# Mutating a nanobody against trans-aconitate 2-methyltransferase

The target is trans-aconitate 2-methyltransferase from Alphaproteobacteria: MKKGGTFAFQVPHNMDAPSHALMRATANEGPWAAKLKNVREIAVLDPAGYYEILAPHAQSVDIWETEYLHVLRGDDAVYHWVSGTGLRPFVQALDAAEREHFIVAYKAKLNTAYPMRTDGATLFPFKRMFVVVRV

The starting nanobody, numbered sequentially along its chain, is: DVQLQASGGGSVQAGGSLRLSCVASQNIDSFLEIGWYRQVPGSQRERVALIIGPFIYIAGSVEGRFTISRDNAKNSIYLQMNNLKPEDSAVYYCRAQDYFGYWGQGTQVTVSS

This is the structural model for those sequences.
């Protein structure tokens, strides 16, 4: 990479959030556990991990995280948020009947972890990591 | 779904060379990082060599002996392992990552003294 260049990326850093921890818990606690043991996992490194890889090549490495508080509306709001991304590996591995039962079980866990408020909002913290490397 | 197919392992005498290959089922430019890990029984997998963005990481224990390279047209990466030592004996795994992590099946490298 040229001297004076910049490399930057951002990724969700949310594998330990209840939304994602409960996907794994649901996967381990049901009749589908054997089918789901090889489902691909979120593998984003901690900030220190990226520093270790990038620092030998860099004049500077800037890493920070931003935690957004999403204010979601509607029933099962967190489920709908994750259904297009993090949840896909799990549901794609299941047949239609298993998928239906998985989703019911997962939604129940989500409703405990992210209860809808009396004002109709579900509060959903969501963390992203930002990395900027200058050469 | 991403598939990673690793090959090229085998047995060699110390001082010898091997070349590992990993073929991805999709364009390797789509990954944030792609590379090689290795594992000795009873230990955790350790990073050996990695392409991340425009950078190459090489573990200190193999620096100067191992080289990672890529061929985008073949969706492949390679690990050239020169001057092999008995302590390099391990199962070598190809790994790729975007937001999710993907592992290939391991390929055994055995270096005899």
């Amino acid at each position: 990479m040229k001297k004076g260049g910049t490399f930057a990326f951002q990724v969700p850093h949310n594998m330990d959030a209840p939304s994602h921890a409960l996907m794994r818990a649901t996967a381990n606690e049901g009749p589908w556990a054997a089918k789901l043991k090889n489902v691909r996992e979120i593998a984003v490194l901690d900030p220190a991990g990226y520093y270790e890889i990038l620092a030998p090549h860099a004049q500077s490495v800037d890493i920070w995280e931003t935690e957004y508080l999403h204010v979601l509306r509607g029933d099962d709001a967190v489920y709908h948020w994750v259904s297009g991304t993090g949840l896909r590996p799990f549901v794609q591995a299941l047949d239609a009947a298993e998928r239906e039962h998985f989703i019911v079980a997962y939604k129940a866990k989500l409703n405990t972890a992210y209860p809808m408020r009396t004002d109709g909002a579900t509060l959903f913290p969501f963390k992203r990591m930002f990395v900027v490397v200058r050469v | 779904d991403v598939q990673l197919q690793a090959s090229g392992g085998g047995s060699v005498q110390a001082g010898g060379s091997l070349r590992l290959s990993c073929v991805a089922s999709q364009n390797i430019d789509s990954f944030l990082e792609i590379g090689w890990y290795r594992q000795v029984p009873g230990s955790q997998r350790e990073r050996v060599a990695l392409i991340i963005g425009p950078f190459i990481y090489i573990a200190g224990s193999v620096e100067g002996r191992f080289t990672i390279s890529r061929d985008n047209a073949k969706n492949s990466i390679y690990l050239q392992m020169n001057n092999l030592k008995p302590e390099d004996s391990a199962v070598y795994y190809c790994r790729a990552q975007d937001y999710f992590g993907y592992w290939g099946q391991g390929t055994q490298v055995t270096v005899s003294s």

All structures here are computed, and every change in binding is a prediction rather than a measurement.

Round 1. Gly101→Ala adds a methyl group in the nanobody's CDR3, where the glycine makes a backbone-to-backbone hydrogen bond with target Glu41. Predicted binding is essentially unchanged, and the starting design remains the parent sequence, the best so far. Alanine keeps the bond, which needs no particular side chain.

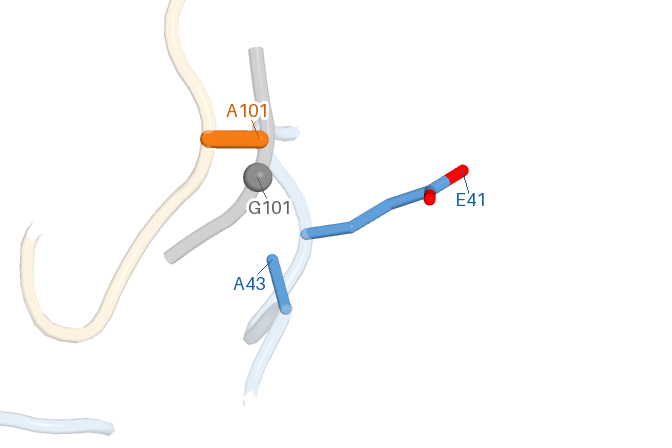
Gly101→Ala beside target Glu41 and Ala43, with the old residue in gray, the new in orange and the target in blue. Dashes in these pictures mark polar contacts in a single prediction; a bond that most other predictions lack is treated as absent in the text.

Round 2. Tyr57→Phe removes the hydroxyl from a CDR2 ring that rests against Ile53 in a target helix. The prediction is neutral, and tyrosine stays. Phenylalanine lies against the same isoleucine, suggesting that the hydroxyl contributes little.

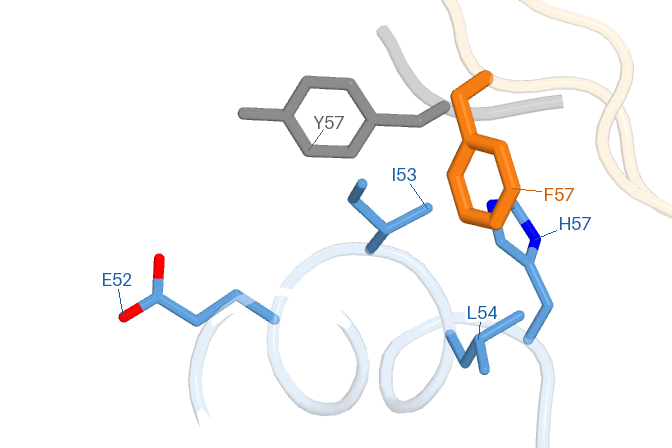
Tyr57→Phe with target Glu52, Ile53, Leu54 and His57.

Round 3. Phe100→Ile replaces a CDR3 ring that touches target Arg40, Glu41, Ile42, Gly86 and Pro89. The mutation is predicted to impair binding and is dropped. Isoleucine reaches only target Thr85. Although binder Arg47 picks up target Leu45, the salt bridge from binder Asp1 to target Arg40 disappears, along with some packing elsewhere. A short, branched side chain probably cannot span the surface that the ring covers.

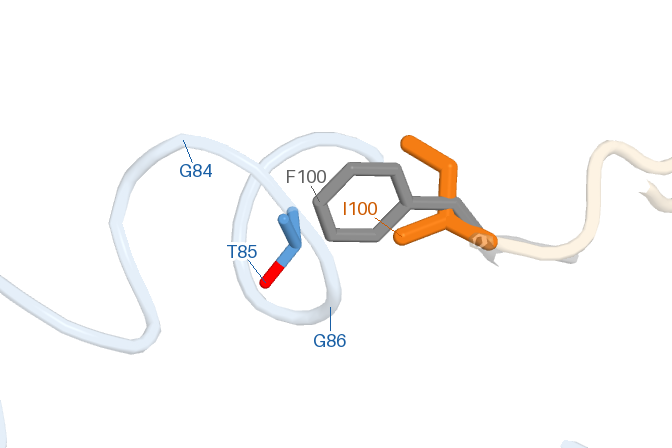
Phe100→Ile near target Gly84, Thr85 and Gly86, with the old binder laid onto the new pose.

Round 4. Leu32→Val shortens a CDR1 side chain that contacts target Phe9 and Tyr50. The result is a predicted loss, so leucine is kept. Valine holds Phe9 but not Tyr50, the pose shifts, and binder Tyr99 loses its hydrogen bonds to target Asn14 and Ala43. Leucine's extra length may help seat the nanobody against these aromatic residues.

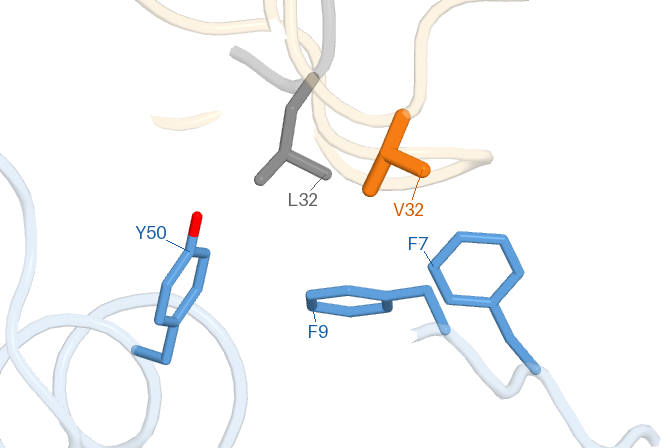
Leu32→Val with target Phe7, Phe9 and Tyr50.

Round 5. Tyr99→Phe alters a CDR3 residue that lies against target Pro12, Ile42 and Val44, hydrogen-bonds to Asn14 and pairs its backbone with that of Ala43. A large predicted loss follows, and the parent sequence stands. The mutant cannot be placed reliably on the target, so its contacts are unknown. Since only the hydroxyl is removed, a polar group may matter here.

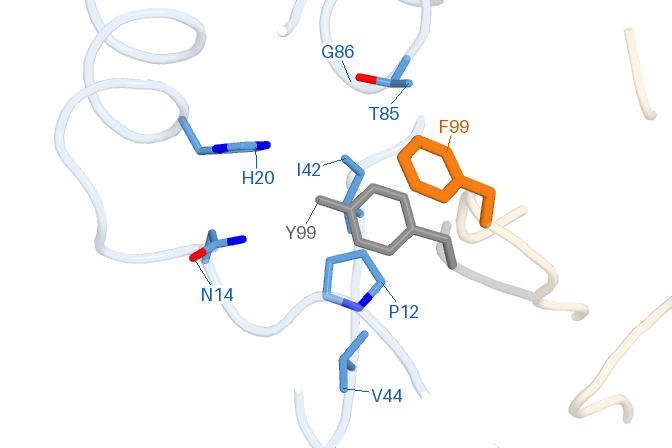
Tyr99→Phe with target Pro12, Asn14, His20, Ile42, Val44, Thr85 and Gly86.

Round 6. Pro54→Arg puts a long, charged side chain in CDR2, where proline sits against target Met1 and Phe7. This is predicted to impair binding and is not retained. Arginine hydrogen-bonds to the backbone of target Thr6 but gives up proline's contacts, while binder Ile52 loses target Tyr50. The new bond apparently cannot make up for a compact nonpolar fit.

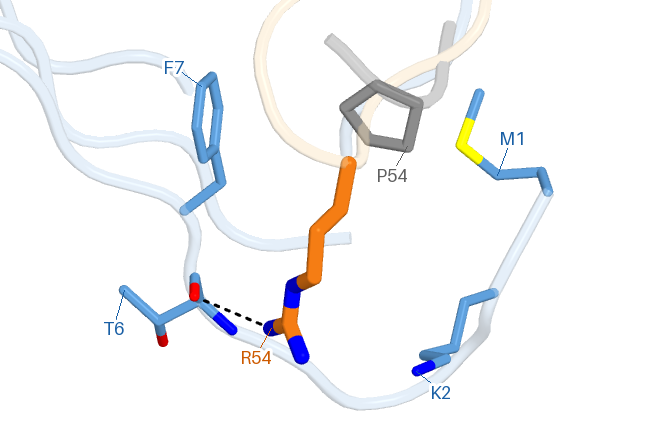
Pro54→Arg with target Met1, Lys2, Thr6 and Phe7.

Round 7. Tyr99→Met substitutes a flexible chain for the tyrosine that touches target Pro12, Ile42 and Val44 and bonds to Asn14 and Ala43. Here the outcome is a predicted loss, and tyrosine stays. Again the model finds no trustworthy arrangement, so any explanation is tentative, but methionine, like phenylalanine, lacks a strongly polar tip.

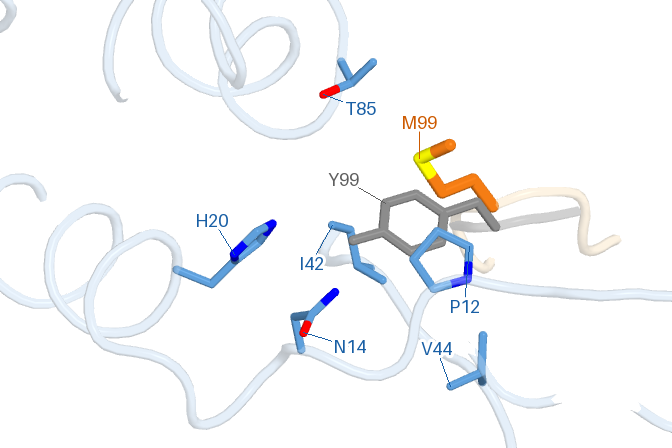
Tyr99→Met with target Pro12, Asn14, His20, Ile42, Val44 and Thr85.

Round 8. Glu33→Gln removes a negative charge from a CDR1 residue that only grazes target Ile53. The mutation is predicted to improve binding greatly, and the mutant becomes the parent sequence. Glutamine itself merely brushes target Leu45, Tyr50 and Ile53. Elsewhere, binder Leu32 gains target Phe7, binder Tyr99 gains target Val11, and binder Arg95 forms a salt bridge with target Glu41, though binder Gln97 loses its hydrogen bond to target Tyr50. Direct contacts hardly explain so large an effect. Plausibly, a neutral amide is easier than a carboxylate to shield from water beside this largely nonpolar patch.

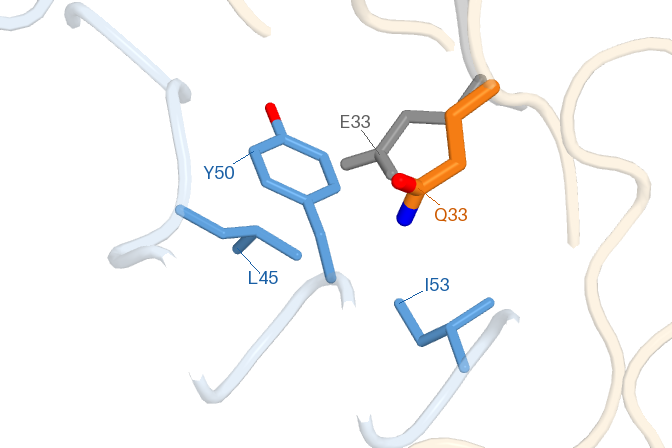
Glu33→Gln with target Leu45, Tyr50 and Ile53.

Round 9. Phe100→Trp enlarges the CDR3 ring, which in the new parent sequence contacts target Arg40 and Ile42. No appreciable change is predicted, and phenylalanine remains. Tryptophan keeps those partners and also reaches target Glu41, Gly86 and Pro89. Taken with round 3, this suggests that the site suits an aromatic ring but does not reward a bigger one.

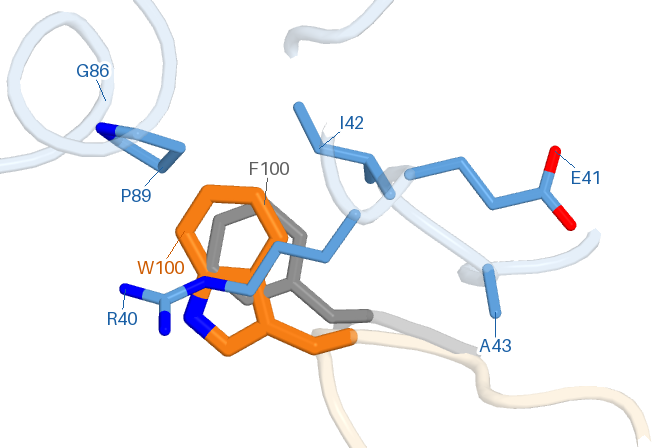
Phe100→Trp with target Arg40, Glu41, Ile42, Ala43, Gly86 and Pro89.

Round 10. Phe55→Leu changes a CDR2 residue nestled among target Met1, Phe7, Leu54, His57, Val133 and Val135. Predicted binding stays about level, and the mutation is not carried forward. Leucine retains only Met1, and the contacts do not explain why giving up so much packing costs so little.

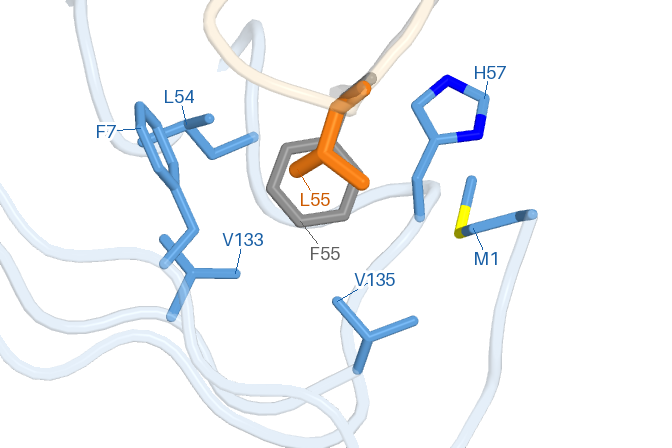
Phe55→Leu with target Met1, Phe7, Leu54, His57, Val133 and Val135.

Round 11. Tyr102→Leu replaces a CDR3 residue that both lies against target Arg40 and hydrogen-bonds to it. Leucine brings a predicted loss and is set aside. It scarcely reaches Arg40. Binder Phe100 also leaves that arginine while gaining target Gly86, and binder Trp103 loses a hydrogen bond to target Glu41. Tyrosine's flat ring and hydroxyl likely suit a guanidinium group better than an aliphatic chain does.

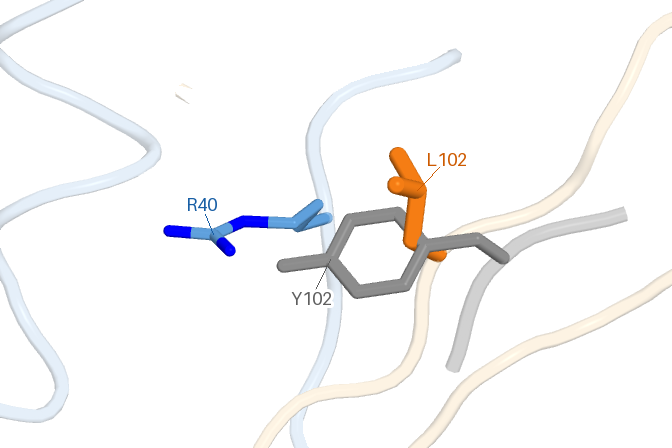
Tyr102→Leu with target Arg40.

Round 12. Tyr57→His places a smaller, nitrogen-containing ring at the CDR2 position that leans on target Ile53. It is predicted to improve binding and joins Gln33 in the parent sequence. Histidine preserves the packing and adds hydrogen bonds to the backbone of Ile53 and to the target's own His57. Its ring nitrogens seem to reach polar partners that neither tyrosine nor phenylalanine engages.

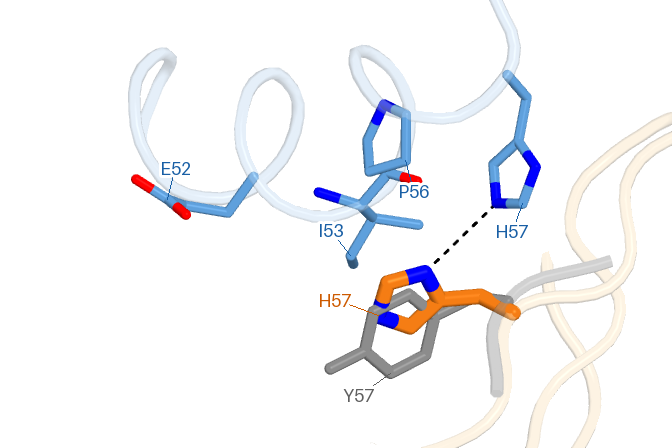
Binder Tyr57→His with target Glu52, Ile53, Pro56 and His57.

Round 13. Tyr99→Asp introduces a short acidic side chain in CDR3, where tyrosine contacts target Pro12, Ile42 and Val44 and bonds to Asn14 and Ala43. A predicted gain results, and the mutant is the next parent sequence. Aspartate keeps Pro12 and forms a salt bridge with Arg128 on a target strand. The pose shifts: binder Gln33 now hydrogen-bonds to target Tyr50, and binder Asp1 and Tyr37 meet target Gln92 and Ala43, respectively, while binder Leu50 and Ile52 lose packing around target Ile53 and Leu54. Tyrosine and aspartate each find a polar partner, which may be what phenylalanine and methionine could not do, although those were tried in an earlier parent.

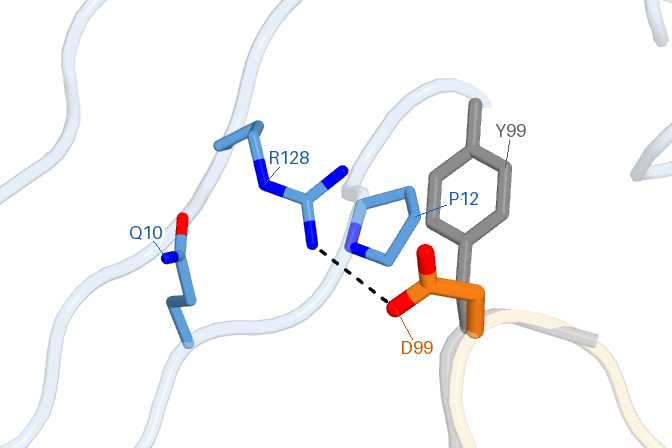
Tyr99→Asp with target Gln10, Pro12 and Arg128, with the old binder laid onto the new pose.

Round 14. Phe55→Leu is tried in this parent sequence, where the CDR2 ring contacts target Phe7, Leu54, His57, Val133 and Val135. This time it is predicted to impair binding severely, and phenylalanine is kept. Leucine touches only target Met1 and His57. Binder Ile52 regains target Leu54, but the contacts of binder Asp1 with target Gln92, Leu32 with Phe7, and Gln33 with Tyr50 are lost. Leucine misses most of the pocket in both rounds, so the shifted pose may depend on this ring more than the earlier pose did.

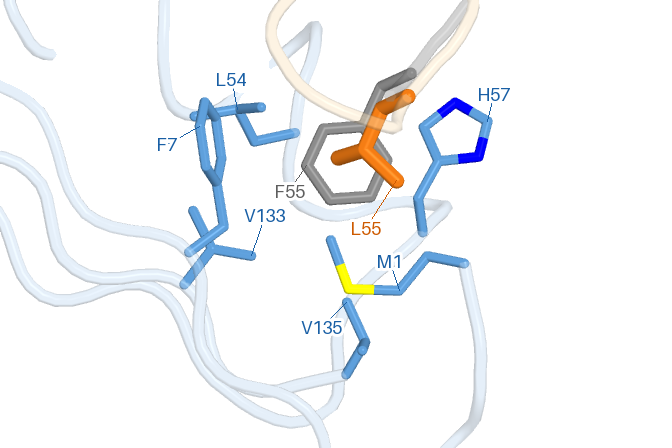
Phe55→Leu with target Met1, Phe7, Leu54, His57, Val133 and Val135.

Round 15. Pro54→Ile exchanges the CDR2 proline, which touches target Met1 and Phe7, for a branched hydrophobic residue. The predicted loss is large, and proline stays. Isoleucine holds only Met1. Binder Arg47 gains target Leu45, but binder Leu32 loses target Phe7, and binder Trp103 and Gly104 part from target Asn38. Since both a charged and a nonpolar replacement fare poorly, proline's compact shape or its constraint on the loop is probably what counts.

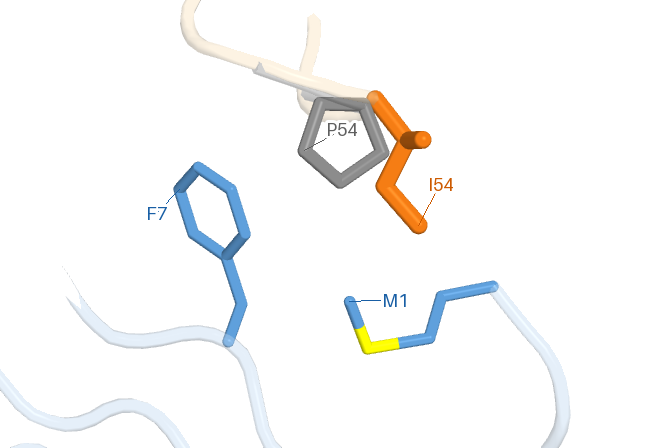
Pro54→Ile with target Met1 and Phe7.

The best design overall comes from round 13 and carries Glu33→Gln, Tyr57→His and Tyr99→Asp. It shows a large predicted gain over the starting nanobody, and its interface is modelled with confidence. Its sequence is: DVQLQASGGGSVQAGGSLRLSCVASQNIDSFLQIGWYRQVPGSQRERVALIIGPFIHIAGSVEGRFTISRDNAKNSIYLQMNNLKPEDSAVYYCRAQDDFGYWGQGTQVTVSS

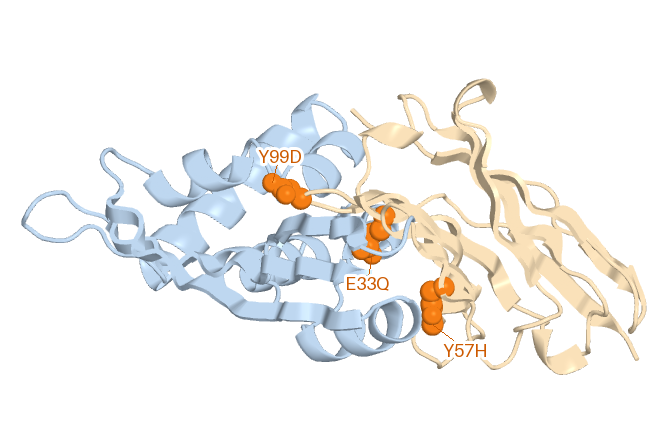
The final complex, with the target in pale blue, the binder in pale orange and the side chains that differ from the start as orange spheres.

For this target, the predictions favor a closely fitting nonpolar core. Binder Leu32, Ile52, Pro54 and Phe55 together cover target Phe7, Phe9, Tyr50, Leu54, Val133 and Val135. Position 32 favors leucine's reach, 54 favors proline, and 55 favors an aromatic ring, at least in the final pose. Beside this core, binder position 33 does better with a neutral amide than with an acid. Position 57 prefers histidine, although after the pose shifts it retains only its packing against target Ile53.

In CDR3, the predictions favor a side chain at position 99 that can take a polar partner, best of all aspartate paired with target Arg128. They also favor a ring at 100 and tyrosine at 102, both tested before the shift and both ending up against target Pro89. Framework residues complete the modelled interface, including salt bridges from binder Asp1 to target Arg88 and from binder Arg45 to target Glu41. The predictions argue against shortening Leu32, replacing Pro54, restoring the charge at 33, leaving 99 nonpolar, or putting aliphatic side chains at 55, 100 or 102. A mutation that looks harmless in one parent sequence needs checking again once the pose has moved.